# Tuning a nanobody against a Parvarchaeum winged helix protein

The target was an ArnR1-like winged helix-turn-helix domain-containing protein from Parvarchaeum.

Target sequence: MGFADSKKSINKLFLRDKPFLLLRTINESTQPVYATLLSKKIDCSYAYIVKLIKIMNKMDLIDFEVRDRKKIINLTQKGKKIFKILYELEH

Starting nanobody, numbered sequentially along the chain: QVQLVESGGGLVQPGGRLRLSCAASGFPFAFFNNQWYRQSPGTERELVAAITGFGEDTDYGDSVKGRFTISRDNAKTTVYLEMNSLKPEDTATYYCSAALISREYWGRGTQVTVSS

Modelled complex:
């Protein structure tokens, strides 16, 4: 049902849930969300978080609000809708 | 309605090549990770290749590394498996899957037979 028993054969697949976790973290946060917060909460490299953010922004799933020279990350309406769909699929 | 439909299987001689396709619909394709599995009668299902939805990071089972290539096309919502240097041992039903965290969808499979 899942992957092969040996995790050494499929090392990169541990990243597969990170996009969903990123959307969830933004959706559930009660404080401003920066890329550094996402890196800490999702337990992956800052470089990978920046990669995901760029992809999601290009897909219009997140946008940015500039505050004190830092970018706050928010879900767009499309991002909220996609997150709801993904959440319900996992339900 | 979720669908994964594999195609491109068939009969090929050893040393030959095939390209499998898996057309996906009915779910947010970009967020799902894709895998190809294969199974011969009397054996357990074997992971052949995997690709993440974002980043398109790939990995392969040891028996196919260097010979098979997985890829995906978001615009066509399709996953591919390029199979080169085919061997009789590659004979199996090949299944496409799409997975998020716990949610996993499967195709019906396509037969690949490598025989002289």
């Amino acid at each position: 049902m899942g992957f092969a028993d040996s995790k050494k054969s499929i090392n990169k697949l541990f990243l597969r849930d990170k996009p969903f976790l990123l959307l969830r973290t933004i959706n559930e946060s009660t404080q401003p969300v920066y890329a550094t917060l996402l890196s800490k909460k999702i337990d992956c490299s800052y470089a990978y978080i920046v990669k995901l953010i760029k992809i999601m922004n290009k897909m219009d799933l997140i946008d940015f609000e500039v505050r004190d020279r830092k970018k706050i990350i928010n879900l767009t309406q499309k991002g909220k809708k996609i997150f709801k769909i993904l959440y319900e699929l996992e339900h | 309605q979720v669908q994964l439909v594999e195609s491109g299987g068939g009969l090929v001689q050893p040393g030959g090549r095939l390209r499998l396709s898996c057309a996906a619909s009915g779910f947010p394709f970009a967020f799902f990770n894709n895998q190809w599995y294969r199974q011969s009668p009397g054996t357990e299902r074997e992971l052949v290749a995997a690709i993440t939805g974002f980043g398109e990071d790939t990995d392969y089972g040891d028996s196919v590394k260097g010979r098979f290539t997985i890829s995906r096309d978001n615009a066509k919502t399709t996953v591919y498996l390029e199979m080169n240097s085919l061997k009789p041992e590659d004979t199996a039903t090949y299944y496409c899957s799409a997975a998020l965290i716990s949610r996993e969808y499967w195709g019906r499979g396509t037969q690949v037979t490598v025989s002289s």

All structures and binding outcomes here are predictions from a modeled interface, with none measured by experiment.

## Round 1: G55V

G55V, in the binder's CDR2 loop, was predicted to be neutral. Glycine had only grazed target K51, whereas valine rested against Y48, K51 and L52. Elsewhere, binder I101 traded its backbone hydrogen bond with target E90 for one with D17. The added contact brought no clear benefit, and the parent sequence stayed as it was.

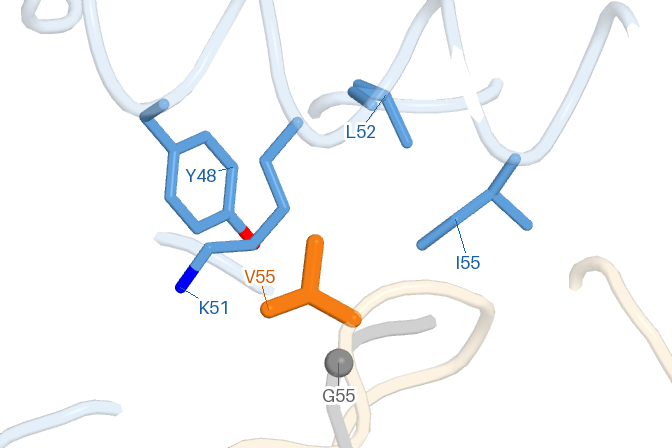
G55V beside target Y48, K51, L52 and I55, with the old residue in gray, the new one in orange and the target's residues in blue. Here and below, any dashes link polar atoms that lie close in one sampled model; a bond that most other predictions lack is treated as absent in the text.

## Round 2: R103K/Y105L

The CDR3 pair R103K/Y105L left predicted binding about the same and was not kept. Lysine lay against target L89 and E90, preserving the backbone hydrogen bond to E90 but losing arginine's bond to the L89 backbone. Leucine gave up tyrosine's faint contact with L89, and the binder shifted on the target.

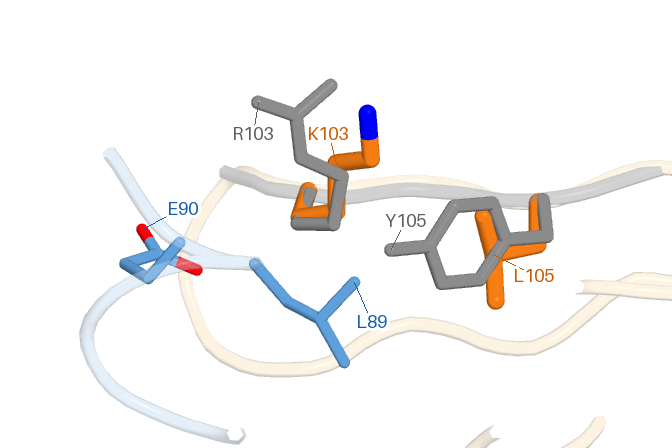
R103K/Y105L near target L89 and E90, with the old binder overlaid on the new pose.

## Round 3: I101V

I101V, also in CDR3, made a better predicted binder and became the parent sequence. Like isoleucine, valine sat against target D17, F20 and E90 and formed a backbone hydrogen bond to E90. A branched side chain one carbon smaller may have fitted more comfortably, but the unchanged contacts did not explain the gain.

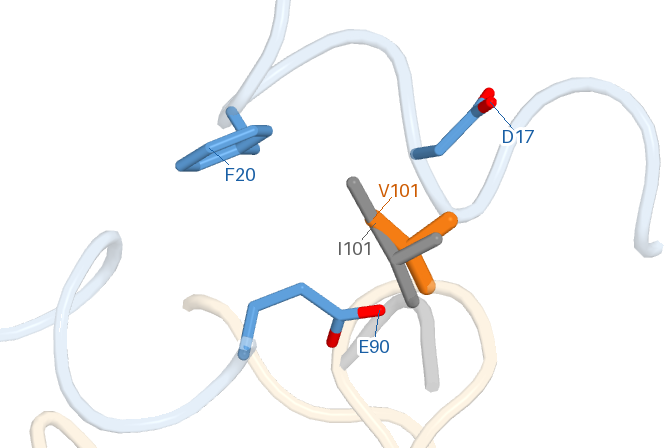
I101V with target D17, F20 and E90.

## Round 4: G55V

On the new parent sequence, G55V was predicted to be deleterious and was dropped. Valine reached target Y48 and K51, where glycine had made no lasting contact. Meanwhile, binder R103 replaced Y105 as a hydrogen-bond partner of the target's L89 backbone. Neither change clearly accounted for the decline.

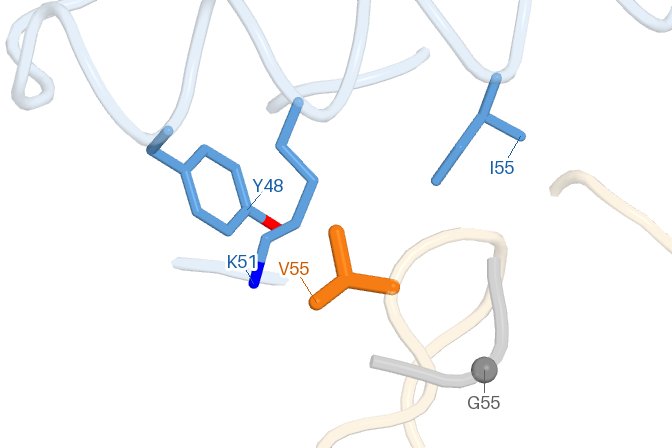
G55V near target Y48, K51 and I55, with the old binder overlaid on the new pose.

## Round 5: L100I

L100I in CDR3 was predicted to be neutral, so leucine stayed. Both isomers nestled against target F20 and L86, suggesting that this hydrophobic patch cared little about where the side chain branched.

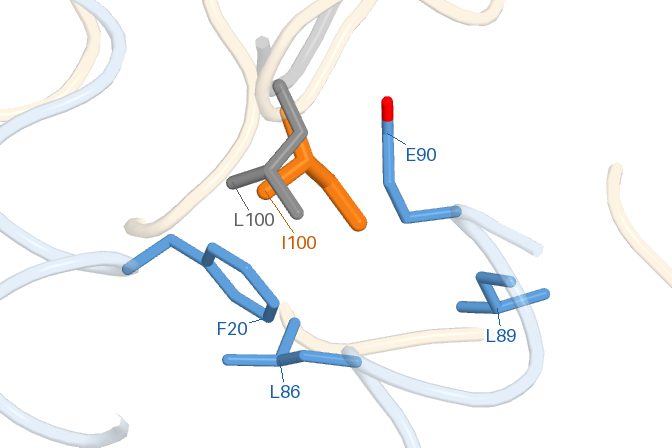
L100I among target F20, L86, L89 and E90.

## Round 6: F31R/T58M

F31R/T58M produced a far poorer predicted binder and was rejected. In CDR1, F31 had occupied a hydrophobic pocket formed by target P19, L23, M56, L61, I82 and L86, while T58 in CDR2 only brushed target K12. The variant could not be placed reliably, so its contacts were unknown. Burying arginine's charge among nonpolar residues would be costly and was the likelier cause, although neither substitution was tested alone.

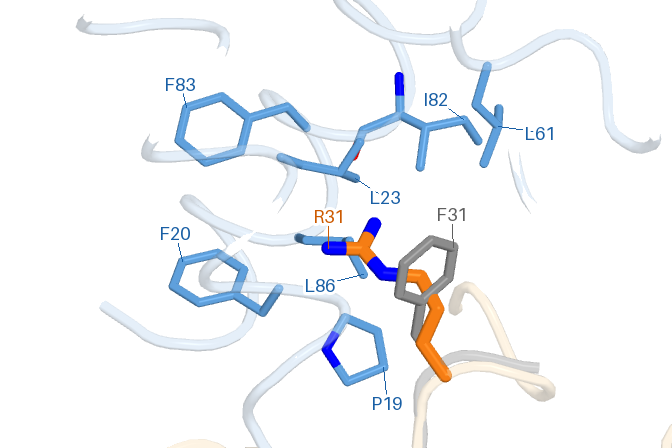
F31R superimposed on the earlier design's pose, among target residues including P19, L23, L61, I82 and L86.

## Round 7: R103M

R103M was predicted to be deleterious, and arginine was retained. Methionine touched target L89 and E90, but the backbone hydrogen bonds to E90 from binder positions 103 and 101 both disappeared. Since methionine has the same backbone groups as arginine, the side chain probably mattered by influencing how CDR3 sat.

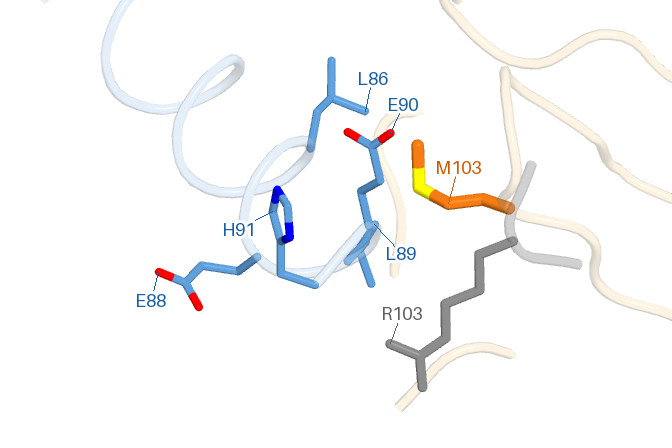
R103M beside target L86, E88, L89, E90 and H91.

## Round 8: F27Y

F27Y in CDR1 made no appreciable difference to predicted binding and was set aside. Either ring merely skimmed target L89, and the added hydroxyl found no hydrogen-bond partner on the target.

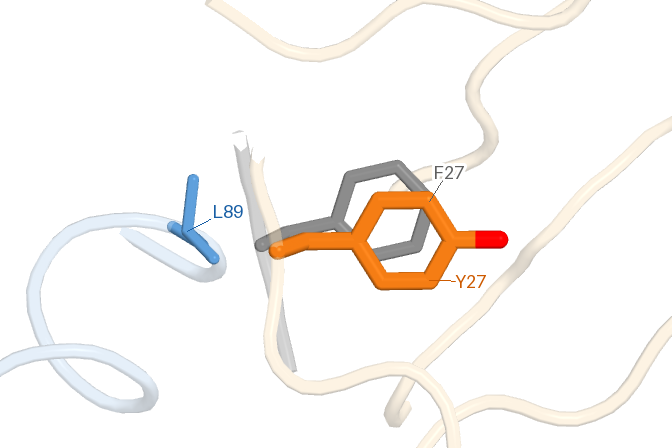
F27Y next to target L89.

## Round 9: D57E

D57E in CDR2 was predicted to be beneficial and joined I101V in the parent sequence. Aspartate had leaned on target K12. Glutamate instead lay along L13, F14 and L15 and hydrogen-bonded to the backbone of F14 and L15. Its extra methylene plausibly let the same charge reach backbone amides, which are good partners for a carboxylate. The pose also shifted, bringing binder E56 against target Y48 and K51.

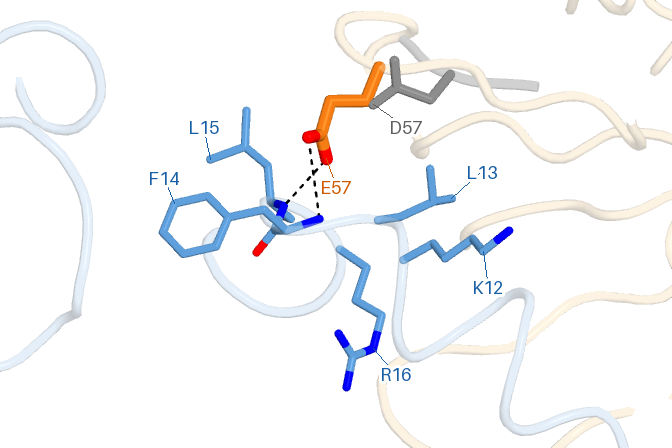
D57E along the target stretch from K12 to R16.

## Round 10: T52I/E104F

T52I/E104F gave a much poorer predicted binder and was discarded. Position 52 in CDR2 moved from target L13 to R16. In CDR3, E104 had contacted target S6 and I10, hydrogen-bonding to S6, whereas phenylalanine only grazed L13. Binder N33 also lost its packing and hydrogen bond with target R16 as the pose changed. The missing polar contacts may have mattered, but the two substitutions' effects could not be separated.

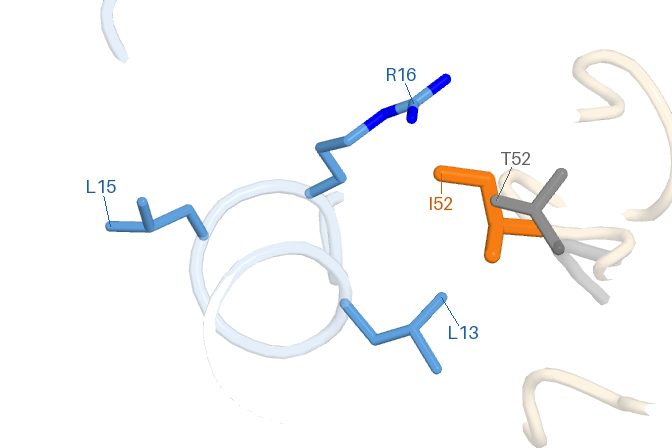
T52I with target L13, L15 and R16.

## Round 11: L100F/E104D

The CDR3 pair L100F/E104D was predicted to be deleterious, leaving the parent sequence unchanged. Phenylalanine added target L89 to leucine's contacts with F20 and L86. Aspartate formed a salt bridge with target R16 in place of glutamate's contacts with S6 and I10. However, the binder moved, and its N33 lost the hydrogen bond to the R16 backbone. The losses apparently outweighed the attractive new contacts.

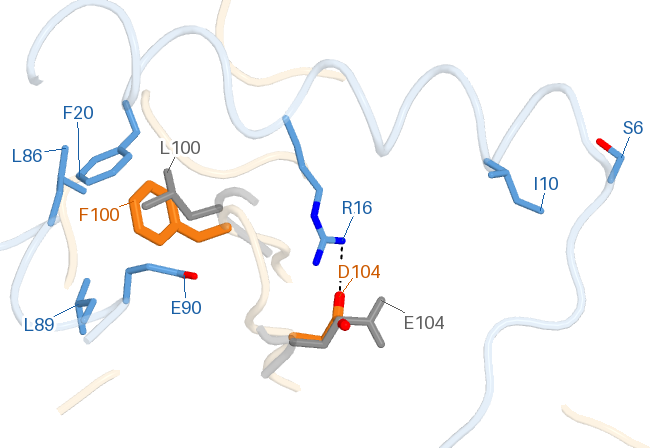
L100F/E104D with target S6, I10, R16, F20, L86, L89 and E90.

## Round 12: G53A

G53A in CDR2 was predicted to be strongly deleterious and was not adopted. Glycine had no stable target contact, and alanine scarcely reached target P19. Yet the pose shifted, separating binder A50 from target L13 and breaking the hydrogen bond from binder E57 to the target's F14 backbone. In this parent sequence, the loop may have relied on glycine's small size or flexibility.

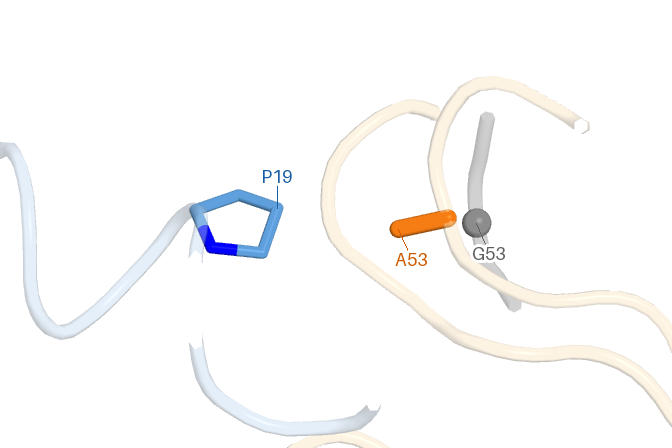
G53A near target P19.

## Round 13: F31L/I51P

F31L/I51P yielded a far poorer predicted binder and went no further. Leucine kept target P19, M56 and L61 and added M59, but lost L23, I82 and L86. Proline in CDR2 gave up isoleucine's slight contact with target L13. The pose moved, and binder N33 again lost its hydrogen bond to target R16. An underfilled pocket, a backbone distorted by proline, or both could have been responsible.

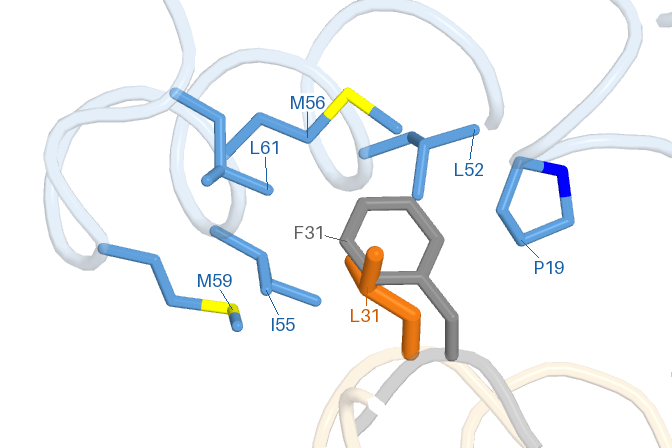
F31L among target P19, L52, I55, M56, M59 and L61, with the old binder overlaid on the new pose.

## Round 14: F32T

F32T in CDR1 was predicted to be highly deleterious, so phenylalanine remained. Its ring had covered target L86 and L89, while threonine made no consistent contact. The binder shifted and lost the bond between its N33 and target R16. Threonine was probably too short and polar for these leucines.

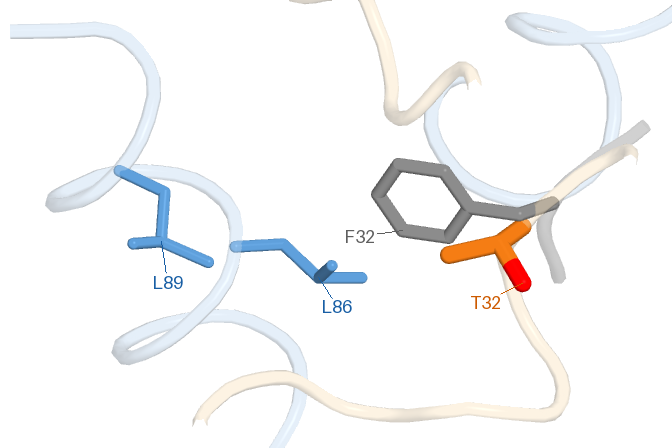
F32T beside target L86 and L89.

## Round 15: F32M/Y105W

F32M/Y105W was predicted to be neutral and was not carried forward. Methionine lost target L86 and only brushed L89, while tryptophan in CDR3 packed against L89 in place of tyrosine's hydrogen bond to its backbone. The ring at position 32 was thus dispensable here, perhaps because methionine was long and nonpolar, or because tryptophan compensated.

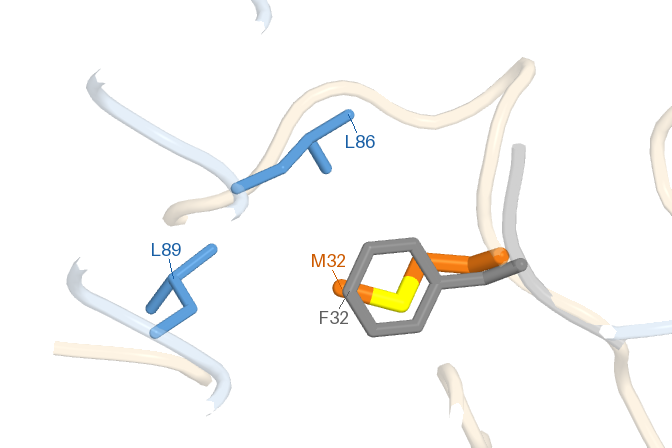
F32M beside target L86 and L89.

## Round 16: G53A/G55V

G53A/G55V made a better predicted binder and became the parent sequence. Neither glycine had held a steady target contact. Alanine just reached target P19, and valine settled against Y48, K51 and L52. In the shifted pose, binder F54 gained target L61, while binder F31 lost P19 and L23.

G53A alone had been strongly deleterious on this same parent, so adding valine more than reversed its predicted cost, possibly by favoring a different seating of CDR2. G55V alone had been tried only on earlier parents, leaving open whether it needed alanine, D57E or both.

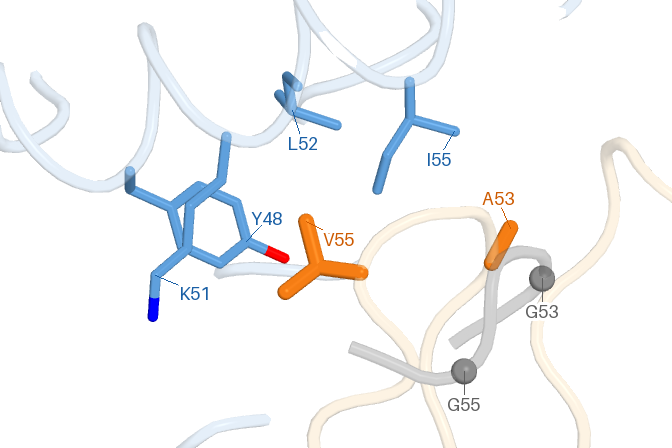
G53A/G55V with target Y48, K51, L52 and I55, with the old binder overlaid on the new pose.

## The final design

The best design carried G53A/G55V/D57E/I101V. It was a far better predicted binder than the starting nanobody, and its interface was modeled with confidence.

Final sequence: QVQLVESGGGLVQPGGRLRLSCAASGFPFAFFNNQWYRQSPGTERELVAAITAFVEETDYGDSVKGRFTISRDNAKTTVYLEMNSLKPEDTATYYCSAALVSREYWGRGTQVTVSS

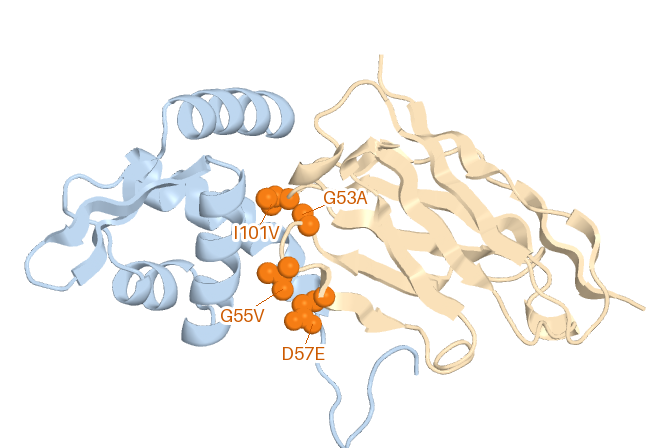
The final complex, with the target in pale blue, the binder in pale orange and side chains that differ from the start as orange spheres.

## What this target wants from a binder

The predictions favored large hydrophobic side chains against the target's helices. In the final model, binder F31 met target M59, L61, I82 and L86, while binder F54 covered P19, L52, I55, M56, M59 and L61. Binder F32 rested on target L89. Leucine or isoleucine suited position 100, and valine was preferred to isoleucine at 101. Valine at 55 helped in a design that also carried A53 and E57.

Polar contacts complemented this core. Binder N33 and Q35 hydrogen-bonded to target R16, and the backbone of binder residues 101 to 103 held target E90. Glutamate was favored over aspartate at 57, where it first reached the target backbone and ultimately formed salt bridges with target K12 and K51.

The predictions disfavored threonine at 32, methionine at 103 and alanine at 53 without valine at 55, along with each pair that replaced F31 or E104. Losing the bond from binder N33 to target R16 repeatedly accompanied poorer predicted binding. Overall, they favored small changes in side-chain size that preserved the aromatic core and the hydrogen bonds to target R16 and E90.